Q: What are the target and the starting binder?

A: The target is a TetR/AcrR family transcriptional regulator from Alphaproteobacteria: MPRSAERTRRQILDAAYELFYRKGFSRVGVDEVAAFAGLTKRTFYYHFTSKDELLGSVLALHSELSLARIRKYEDRYSGSADEIIDVLFSELARWSAKPGWAGAGFTRIVMELADLPGHPARAIAHRHKAAVEAWWASLLENAGISAPLERAREVVLLMEGATALILIHGDRTYAKAACQAAKKLAGESSPTASTCTCRHASSRRSRSSAKRS

The binder is a 92-residue minibinder that starts as: MEEYKKEVKKILDETDIEDEEKLYKKLKKLMKKFRKEYDDEEDEEEFLDYILELLVKYGIMLAIAIIMYIAYDDDDASNEAFVAALLLDALL

Co-folded model of the target and the binder:
């Protein structure tokens, strides 16, 4: 239900995020964003003066909402470091198999802006990724992991690397490899959860028996 | 078809759009009901396109991810998978 200019602005931001994620920033034009949002180009320019301004606003909103989601759901991941690493890397493998998956949005956009070190979108992405790394550090510290800042950096490296290499090679087994490495670095031992840890299959009674009937 | 489209609007009007898990759960349940009545691929595509259109109009982030998870995940544990995907997206 459109109620105000604020809702239209939000429609533009969401449409832009989806398109930038799928196609990258450089390949998406204003007319395409407007069309995907169900709006005219004239309505677009009422809210944003340029695609660069749009990009900054999109990343700022996405970061704000993403950090709120982390806070909203973090209590579900107050278990062992191994369990959380398993869940997230398993889902990376699962999501990367779905149509429309295109890797890490903030990372991909920053890579397009590599020659523009002062671009505002880069500062937004930097702050967001720093907050993500701090979140990992806090989670690992609460799980009793020594040197949690160093371990968080390693987990972030492995997750970003796995995401990039899955995209490059079309090979989701990079998620499993990164998961195993992350667990080794974060903990001293993962003896019994070896081969199925990234899928976390042993923690579910029935995964694909959606009907059970 | 029109009954299901009306139900999508009802879900979006009555659910806090910031409660992504609850929104996903309701849409997933509705999609399951739709699939019991409609086995035509063209009808399914029409319904999914309509849901996507409304998600964008209502300003819901990750509209395409929501569509992909309701369309391509039959696992009963899919709510937990979707929450993990939301967290994963936020981390990346």
């Amino acid at each position: 239900m459109p109620r105000s200019a604020e809702r239209t602005r939000r429609q533009i931001l969401d449409a832009a995020y989806e398109l930038f994620y799928r196609k990258g920033f450089s390949r998406v034009g204003v007319d395409e964003v407007a069309a995907f949002a169900g709006l005219t180009k004239r309505t677009f320019y009422y809210h944003f003066t340029s695609k660069d301004e749009l990009l900054g606003s999109v990343l700022a909103l996405h970061s704000e909402l993403s950090l709120a989601r982390i806070r909203k759901y973090e209590d579900r991941y107050s278990g062992s470091a191994d369990e959380i690493i398993d869940v997230l890397f398993s889902e990376l493998a699962r999501w990367s198999a779905k149509p429309g998956w295109a890797g890490a949005g903030f990372t991909r956009i920053v890579m397009e802006l590599a020659d523009l070190p002062g671009h505002p979108a880069r500062a937004i992405a930097h702050r967001h990724k720093a907050a993500v790394e701090a979140w990992w550090a806090s989670l690992l510290e609460n799980a009793g992991i020594s040197a949690p800042l160093e371990r968080a950096r390693e987990v972030v490296l492995l997750m970003e690397g796995a995401t990039a290499l899955i995209l490059i090679h079309g090979d989701r087994t990079y998620a499993k490899a990164a998961c195993q490495a992350a667990k080794k670095l974060a903990g001293e031992s993962s003896p019994t959860a070896s081969t199925c840890t990234c899928r976390h299959a042993s923690s579910r009674r029935s995964r694909s028996s959606a009907k059970r009937s | 078809m029109e009954e299901y489209k009306k139900e999508v609007k009802k879900i979006l009007d009555e659910t806090d759009i910031e409660d992504e898990e609850k929104l996903y759960k309701k849409l997933k349940k509705l999609m399951k009901k739709f699939r019991k009545e409609y086995d035509d691929e063209e009808d399914e595509e029409e319904f999914l396109d309509y849901i996507l259109e409304l998600l964008v109009k209502y300003g819901i982030m990750l509209a395409i991810a929501i569509i992909m998870y309701i369309a391509y995940d039959d696992d009963d544990a899919s709510n937990e998978a979707f929450v993990a995907a939301l967290l994963l997206d936020a981390l990346l």

Q: Where does it sit?

A: On a mostly helical site. The binder's C-terminal helix 5 lies against hydrophobic target residues including I70, L88, W95, W135 and M159. Its helix 2 faces the target's basic R69, K72 and R76, while helices 3 and 4 and their connecting loop run from around target D14 to the loop at P99. All structures and binding effects here are computed predictions, not experimental measurements. Each mutant is compared with the reference, the best design so far.

Q: What does A90S do? Binder A90, in helix 5, packs against target S66 and I70, and its backbone hydrogen-bonds to H128.

A: It is predicted to be harmless, with no real gain, so the reference stays. Serine keeps those contacts and adds a hydrogen bond to target R69, but binder D89 loses its salt bridge to that arginine. The changes may cancel.

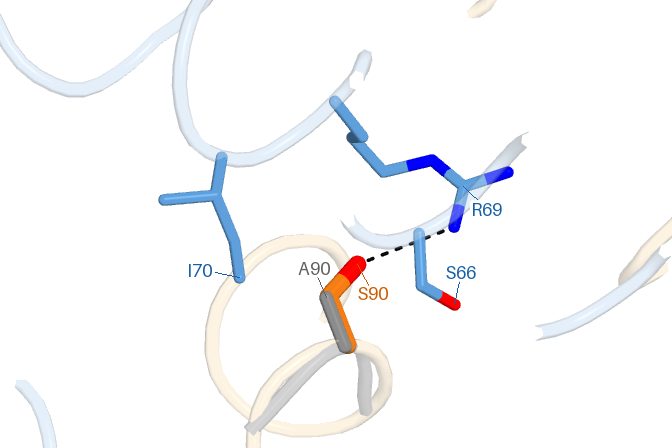
A90S beside target S66, R69 and I70, with the old side chain gray, the new one orange and target residues blue. Only one of the repeated predictions is pictured each time, with dashes for its possible hydrogen bonds; some don't hold up in repeat predictions, and the text doesn't count them.

Q: And E53K? Binder E53, in helix 3, has no lasting contact with the target.

A: This mutation is predicted to boost binding, and the mutant becomes the reference. Lysine makes no lasting contact either, but binder V56, A65 and M68 gain packing against target D14, W95 and G100, respectively. Any effect seems indirect, perhaps through charge balance on an acidic binder.

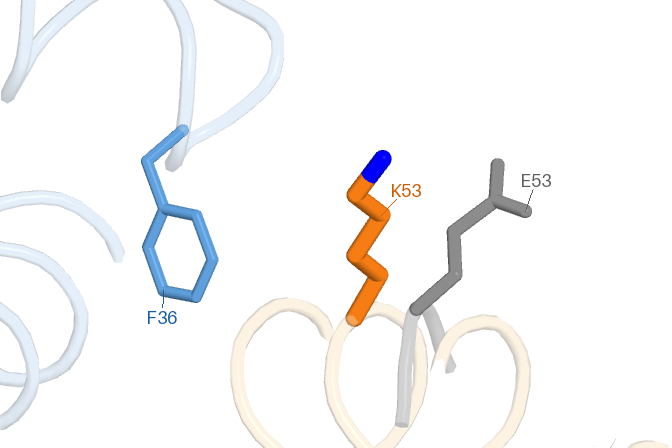
E53K with target F36.

Q: Binder M68, in helix 4, lies against target W95, K98, G100 and W101. What about M68L?

A: It is computed to be unfavorable. Leucine retains only the K98 contact, and binder Y72 loses its own packing on that lysine. A shorter, branched side chain probably cannot reach as far along this loop.

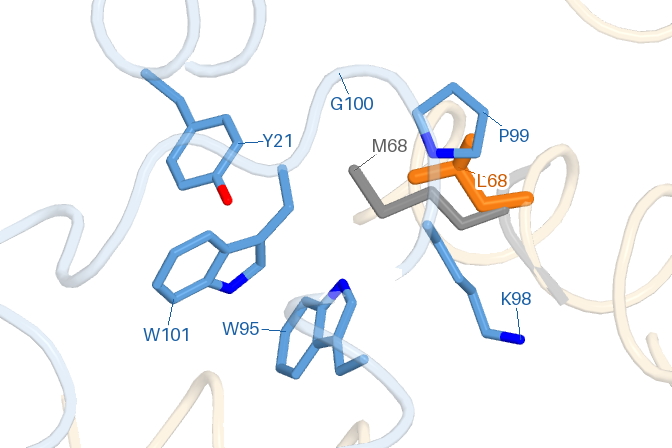
M68L with target Y21, W95 and the K98 to W101 loop.

Q: How does L88A fare? Binder L88, in helix 5, nestles among target E91, L92, W95 and M159.

A: It is predicted to be very harmful. No reliable binding pose emerges, so there are no new contacts to read. Alanine presumably leaves empty a largely hydrophobic space that leucine fills.

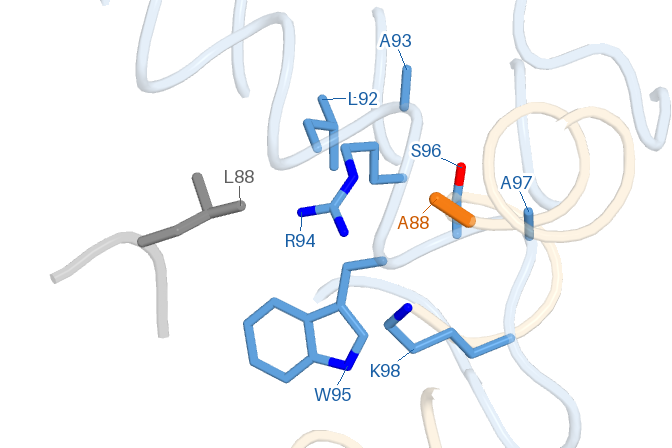
L88A laid onto the reference pose, with target residues L92 to K98.

Q: Binder L62, in the loop before helix 4, rests on target R69. What happens with L62K?

A: The mutation is predicted to diminish binding. Lysine still lies against R69, but now puts positive charge beside positive charge, a likely penalty. Binder D73 also loses its salt bridges to target R94 and K98, although binder K53 gains contact with target F36.

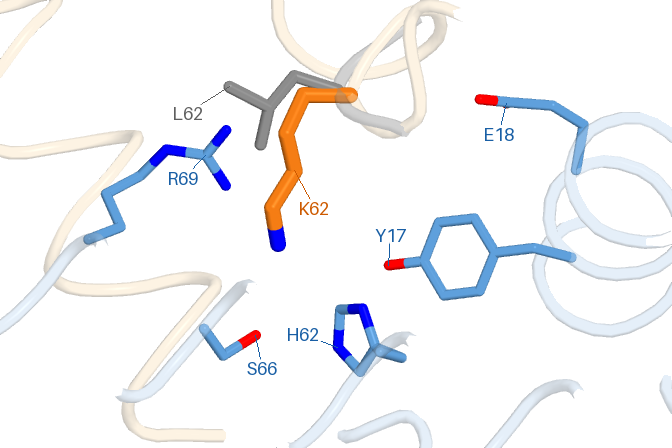
L62K with target Y17, E18, H62, S66 and R69.

Q: What about E20F? Binder E20, in helix 2, packs on target R69, forms salt bridges with R69 and K72, and hydrogen-bonds to Y73.

A: That is computed to be strongly unfavorable. Phenylalanine keeps the packing on R69 but none of the polar bonds. Binder E18's backbone bond to target K72 goes too, as does some packing by binder V56 and A65. This basic patch appears to need a charged partner.

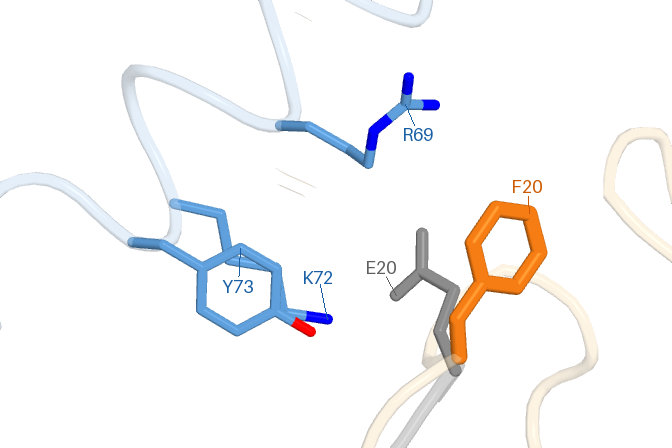
E20F with target R69, K72 and Y73.

Q: Binder K57, in helix 3, only grazes target Q11. How does K57T do?

A: It is predicted to diminish binding sharply, leaving no dependable pose. So light a contact does not explain this. One possibility is that threonine, branched close to the backbone, suits the helix poorly.

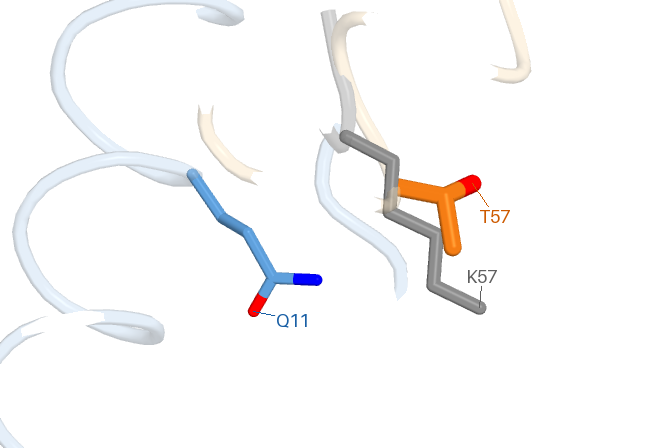
K57T with target Q11.

Q: And L91W? Binder L91, in helix 5, sits against target I70, V132, W135 and W136.

A: The mutation is predicted to be very harmful. The pose shifts, and tryptophan lies against target K129, V132, V156, M159 and E160, hydrogen-bonding to E160 and, through its backbone, to K129. Binder Y24 and D49 find new partners, but binder E18 and E20 lose their bonds to target K72, and E20 also loses Y73. The ring is probably too large for leucine's pocket.

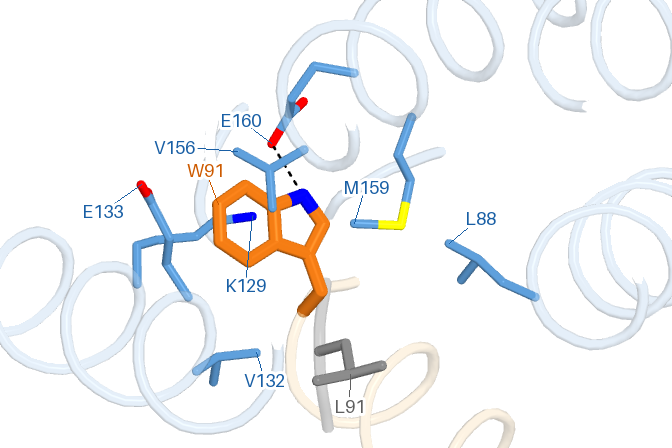
L91W with target L88, K129, V132, E133, V156, M159 and E160.

Q: Binder E21, in helix 2, forms a salt bridge with target R76. What does E21D do?

A: It is computed to be unfavorable. Aspartate keeps the bridge, while binder A65 loses contact with target W95. The local contacts offer no clear explanation, though aspartate's shorter reach or weaker preference for helices could matter.

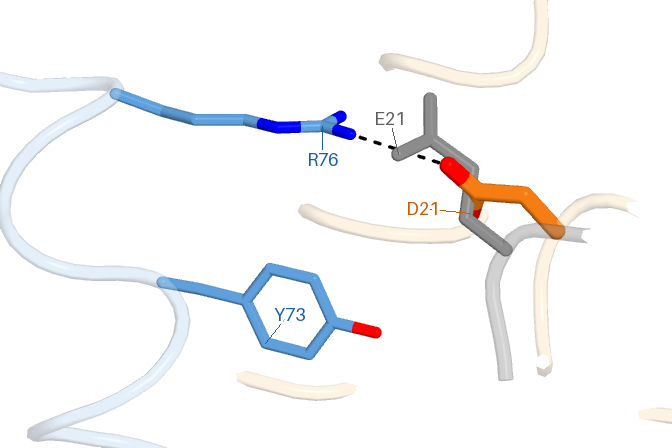
E21D with target Y73 and R76.

Q: What about M68Q, replacing the binder methionine that touches target W95, K98, G100 and W101?

A: This is predicted to be helpful, and the reference now carries E53K/M68Q. Glutamine packs on K98 and hydrogen-bonds to W95 and the backbone of P99 and G100. Binder M61 also gains packing on target D14. Glutamine is unbranched near the backbone, like methionine, and its amide likely suits the loop's exposed polar groups better.

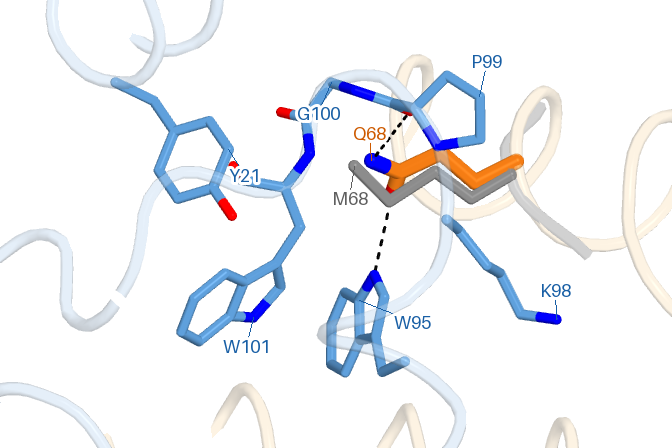
M68Q with target Y21, W95 and the K98 to W101 loop.

Q: Binder E18, in a loop, hydrogen-bonds through its backbone to target K72. How does E18D compare?

A: It is computed to be neutral, and the reference is unchanged. The bond survives, though binder L86 loses contact with target R69. A backbone interaction plausibly cares little which acid is attached.

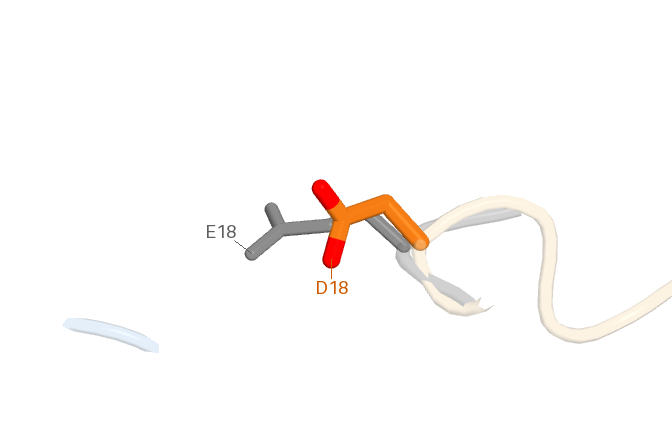
E18D, with no target residue close enough to be drawn.

Q: And I64L? Binder I64, in helix 4, packs against target E18 and R22, with a backbone hydrogen bond to that glutamate.

A: It is predicted to be harmless but no better, so it is not kept. Leucine leaves target E18 and lies against Y21 and R22. Binder L86 gains a backbone bond to target R69, while binder M61 loses target D14. This looks like an even trade.

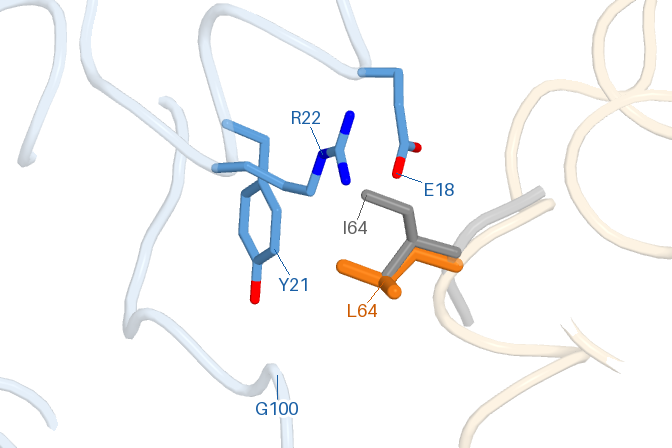
I64L with target E18, Y21, R22 and G100.

Q: Binder Q68 packs on target K98 and bonds to W95 and the P99 and G100 backbone. What does Q68Y do?

A: It is predicted to diminish binding greatly. Tyrosine touches all of those residues but hydrogen-bonds only to G100. Despite new contacts from binder I64 and L91, binder Y69 loses packing on target E91, and binder D73 and D89 lose salt bridges to target R94 and R69, respectively. The bulky ring may unsettle the surrounding interface.

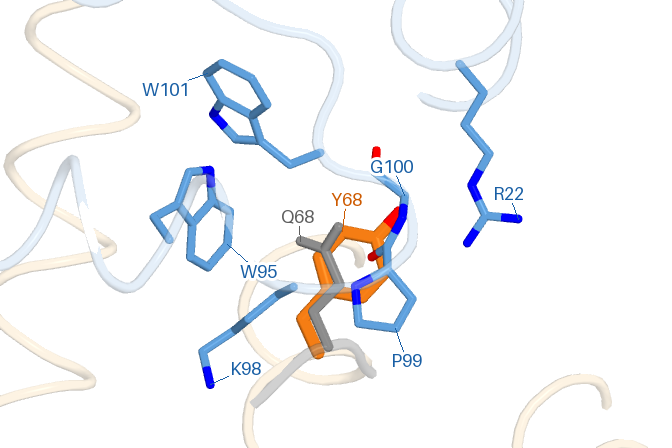
Q68Y with target R22, W95 and the K98 to W101 loop.

Q: What about L88K, at the binder leucine lying among target E91, L92, W95 and M159?

A: It is computed to be highly unfavorable, with no credible pose. Even with target E91 nearby, a charge probably fits badly among these nonpolar side chains. Together with the alanine result, this suggests a need for both bulk and hydrophobicity.

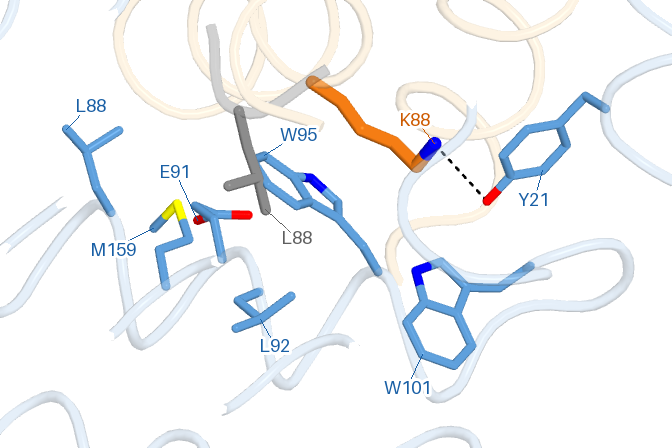
L88K with target Y21, L88, E91, L92, W95, W101 and M159.

Q: How does A90S fare on the E53K/M68Q reference? Binder A90 still touches target S66 and I70 and bonds through its backbone to H128.

A: Here it is predicted to be very harmful, and no reliable pose is found. The same mutation is neutral in the starting design, and the contacts do not explain the difference. Tolerance of serine may depend on the rest of the binder, or the prediction may be fragile here.

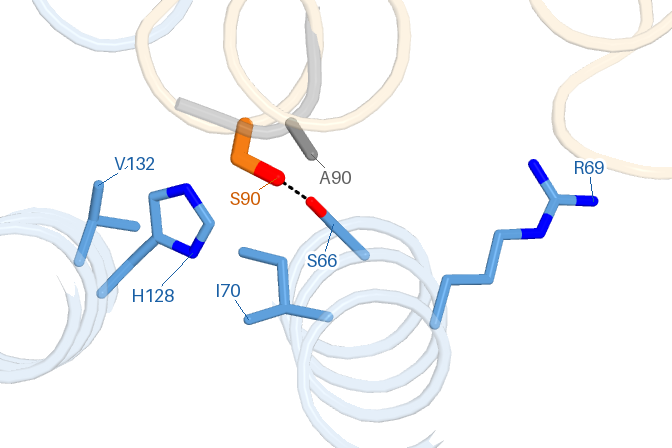
A90S with target S66, R69, I70, H128 and V132.

Q: And L91M? In this reference, binder L91 is surrounded by target I70, L88, V132, W135 and W136.

A: It is predicted to diminish binding severely, with no trustworthy pose. Methionine and tryptophan are both hydrophobic, so the pocket seems to select for leucine's compact, branched shape as well.

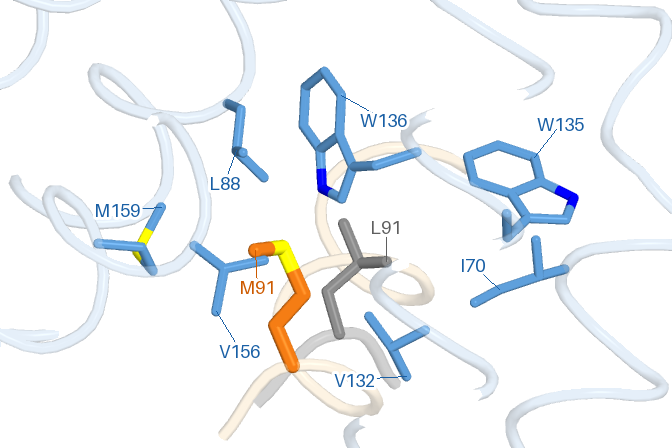
L91M with target I70, L88, V132, W135, W136, V156 and M159.

Q: Binder I60, in the loop after helix 3, makes a backbone hydrogen bond to target D14. What happens with I60Y?

A: It is computed to be strongly unfavorable, and the binder has no well-defined pose. The backbone contact alone does not account for that. The larger ring might crowd the target helix or distort the binder's loop.

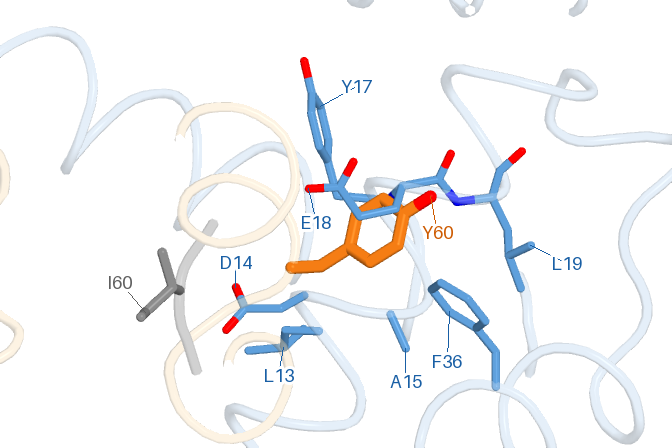
I60Y laid onto the reference pose, with target L13, D14, A15, Y17, E18, L19 and F36.

Q: Which design is best overall?

A: The E53K/M68Q mutant, which is predicted to bind better than the start and has a confidently modelled interface: MEEYKKEVKKILDETDIEDEEKLYKKLKKLMKKFRKEYDDEEDEEEFLDYILKLLVKYGIMLAIAIIQYIAYDDDDASNEAFVAALLLDALL

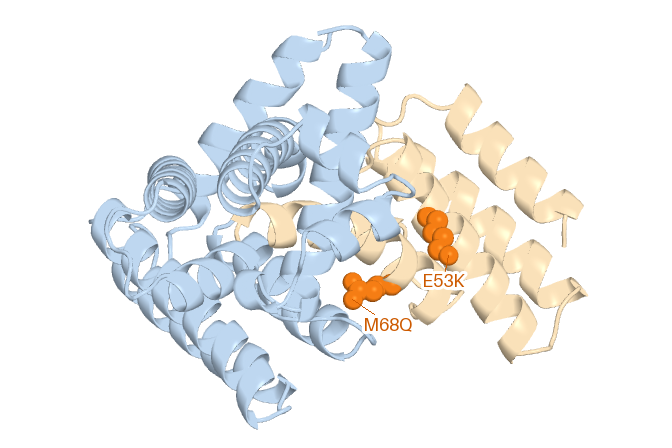
The final complex, with the target pale blue, the binder pale orange and side chains differing from the start as orange spheres.

Q: What does this target want from a binder?

A: The predictions favor leucines at binder positions 88 and 91, filling the hydrophobic spaces by target L92, W95 and M159 and by I70, V132, W135 and W136. They favor glutamates at binder positions 20 and 21, facing target R69, K72 and R76. At position 68 they prefer a slender glutamine that hydrogen-bonds to target W95 and the neighboring loop backbone. Lysine is preferred to glutamate at position 53, apparently indirectly, while positions 18 and 64 accept the conservative swaps tried.

The predictions argue against shrinking or charging binder L88, reshaping L91, putting lysine at 62 beside target R69, placing leucine at 68, or adding aromatic rings at 20, 60 or 68. Binder K57 and A90 are also safer left alone, since even a modest contact can mark a sensitive position.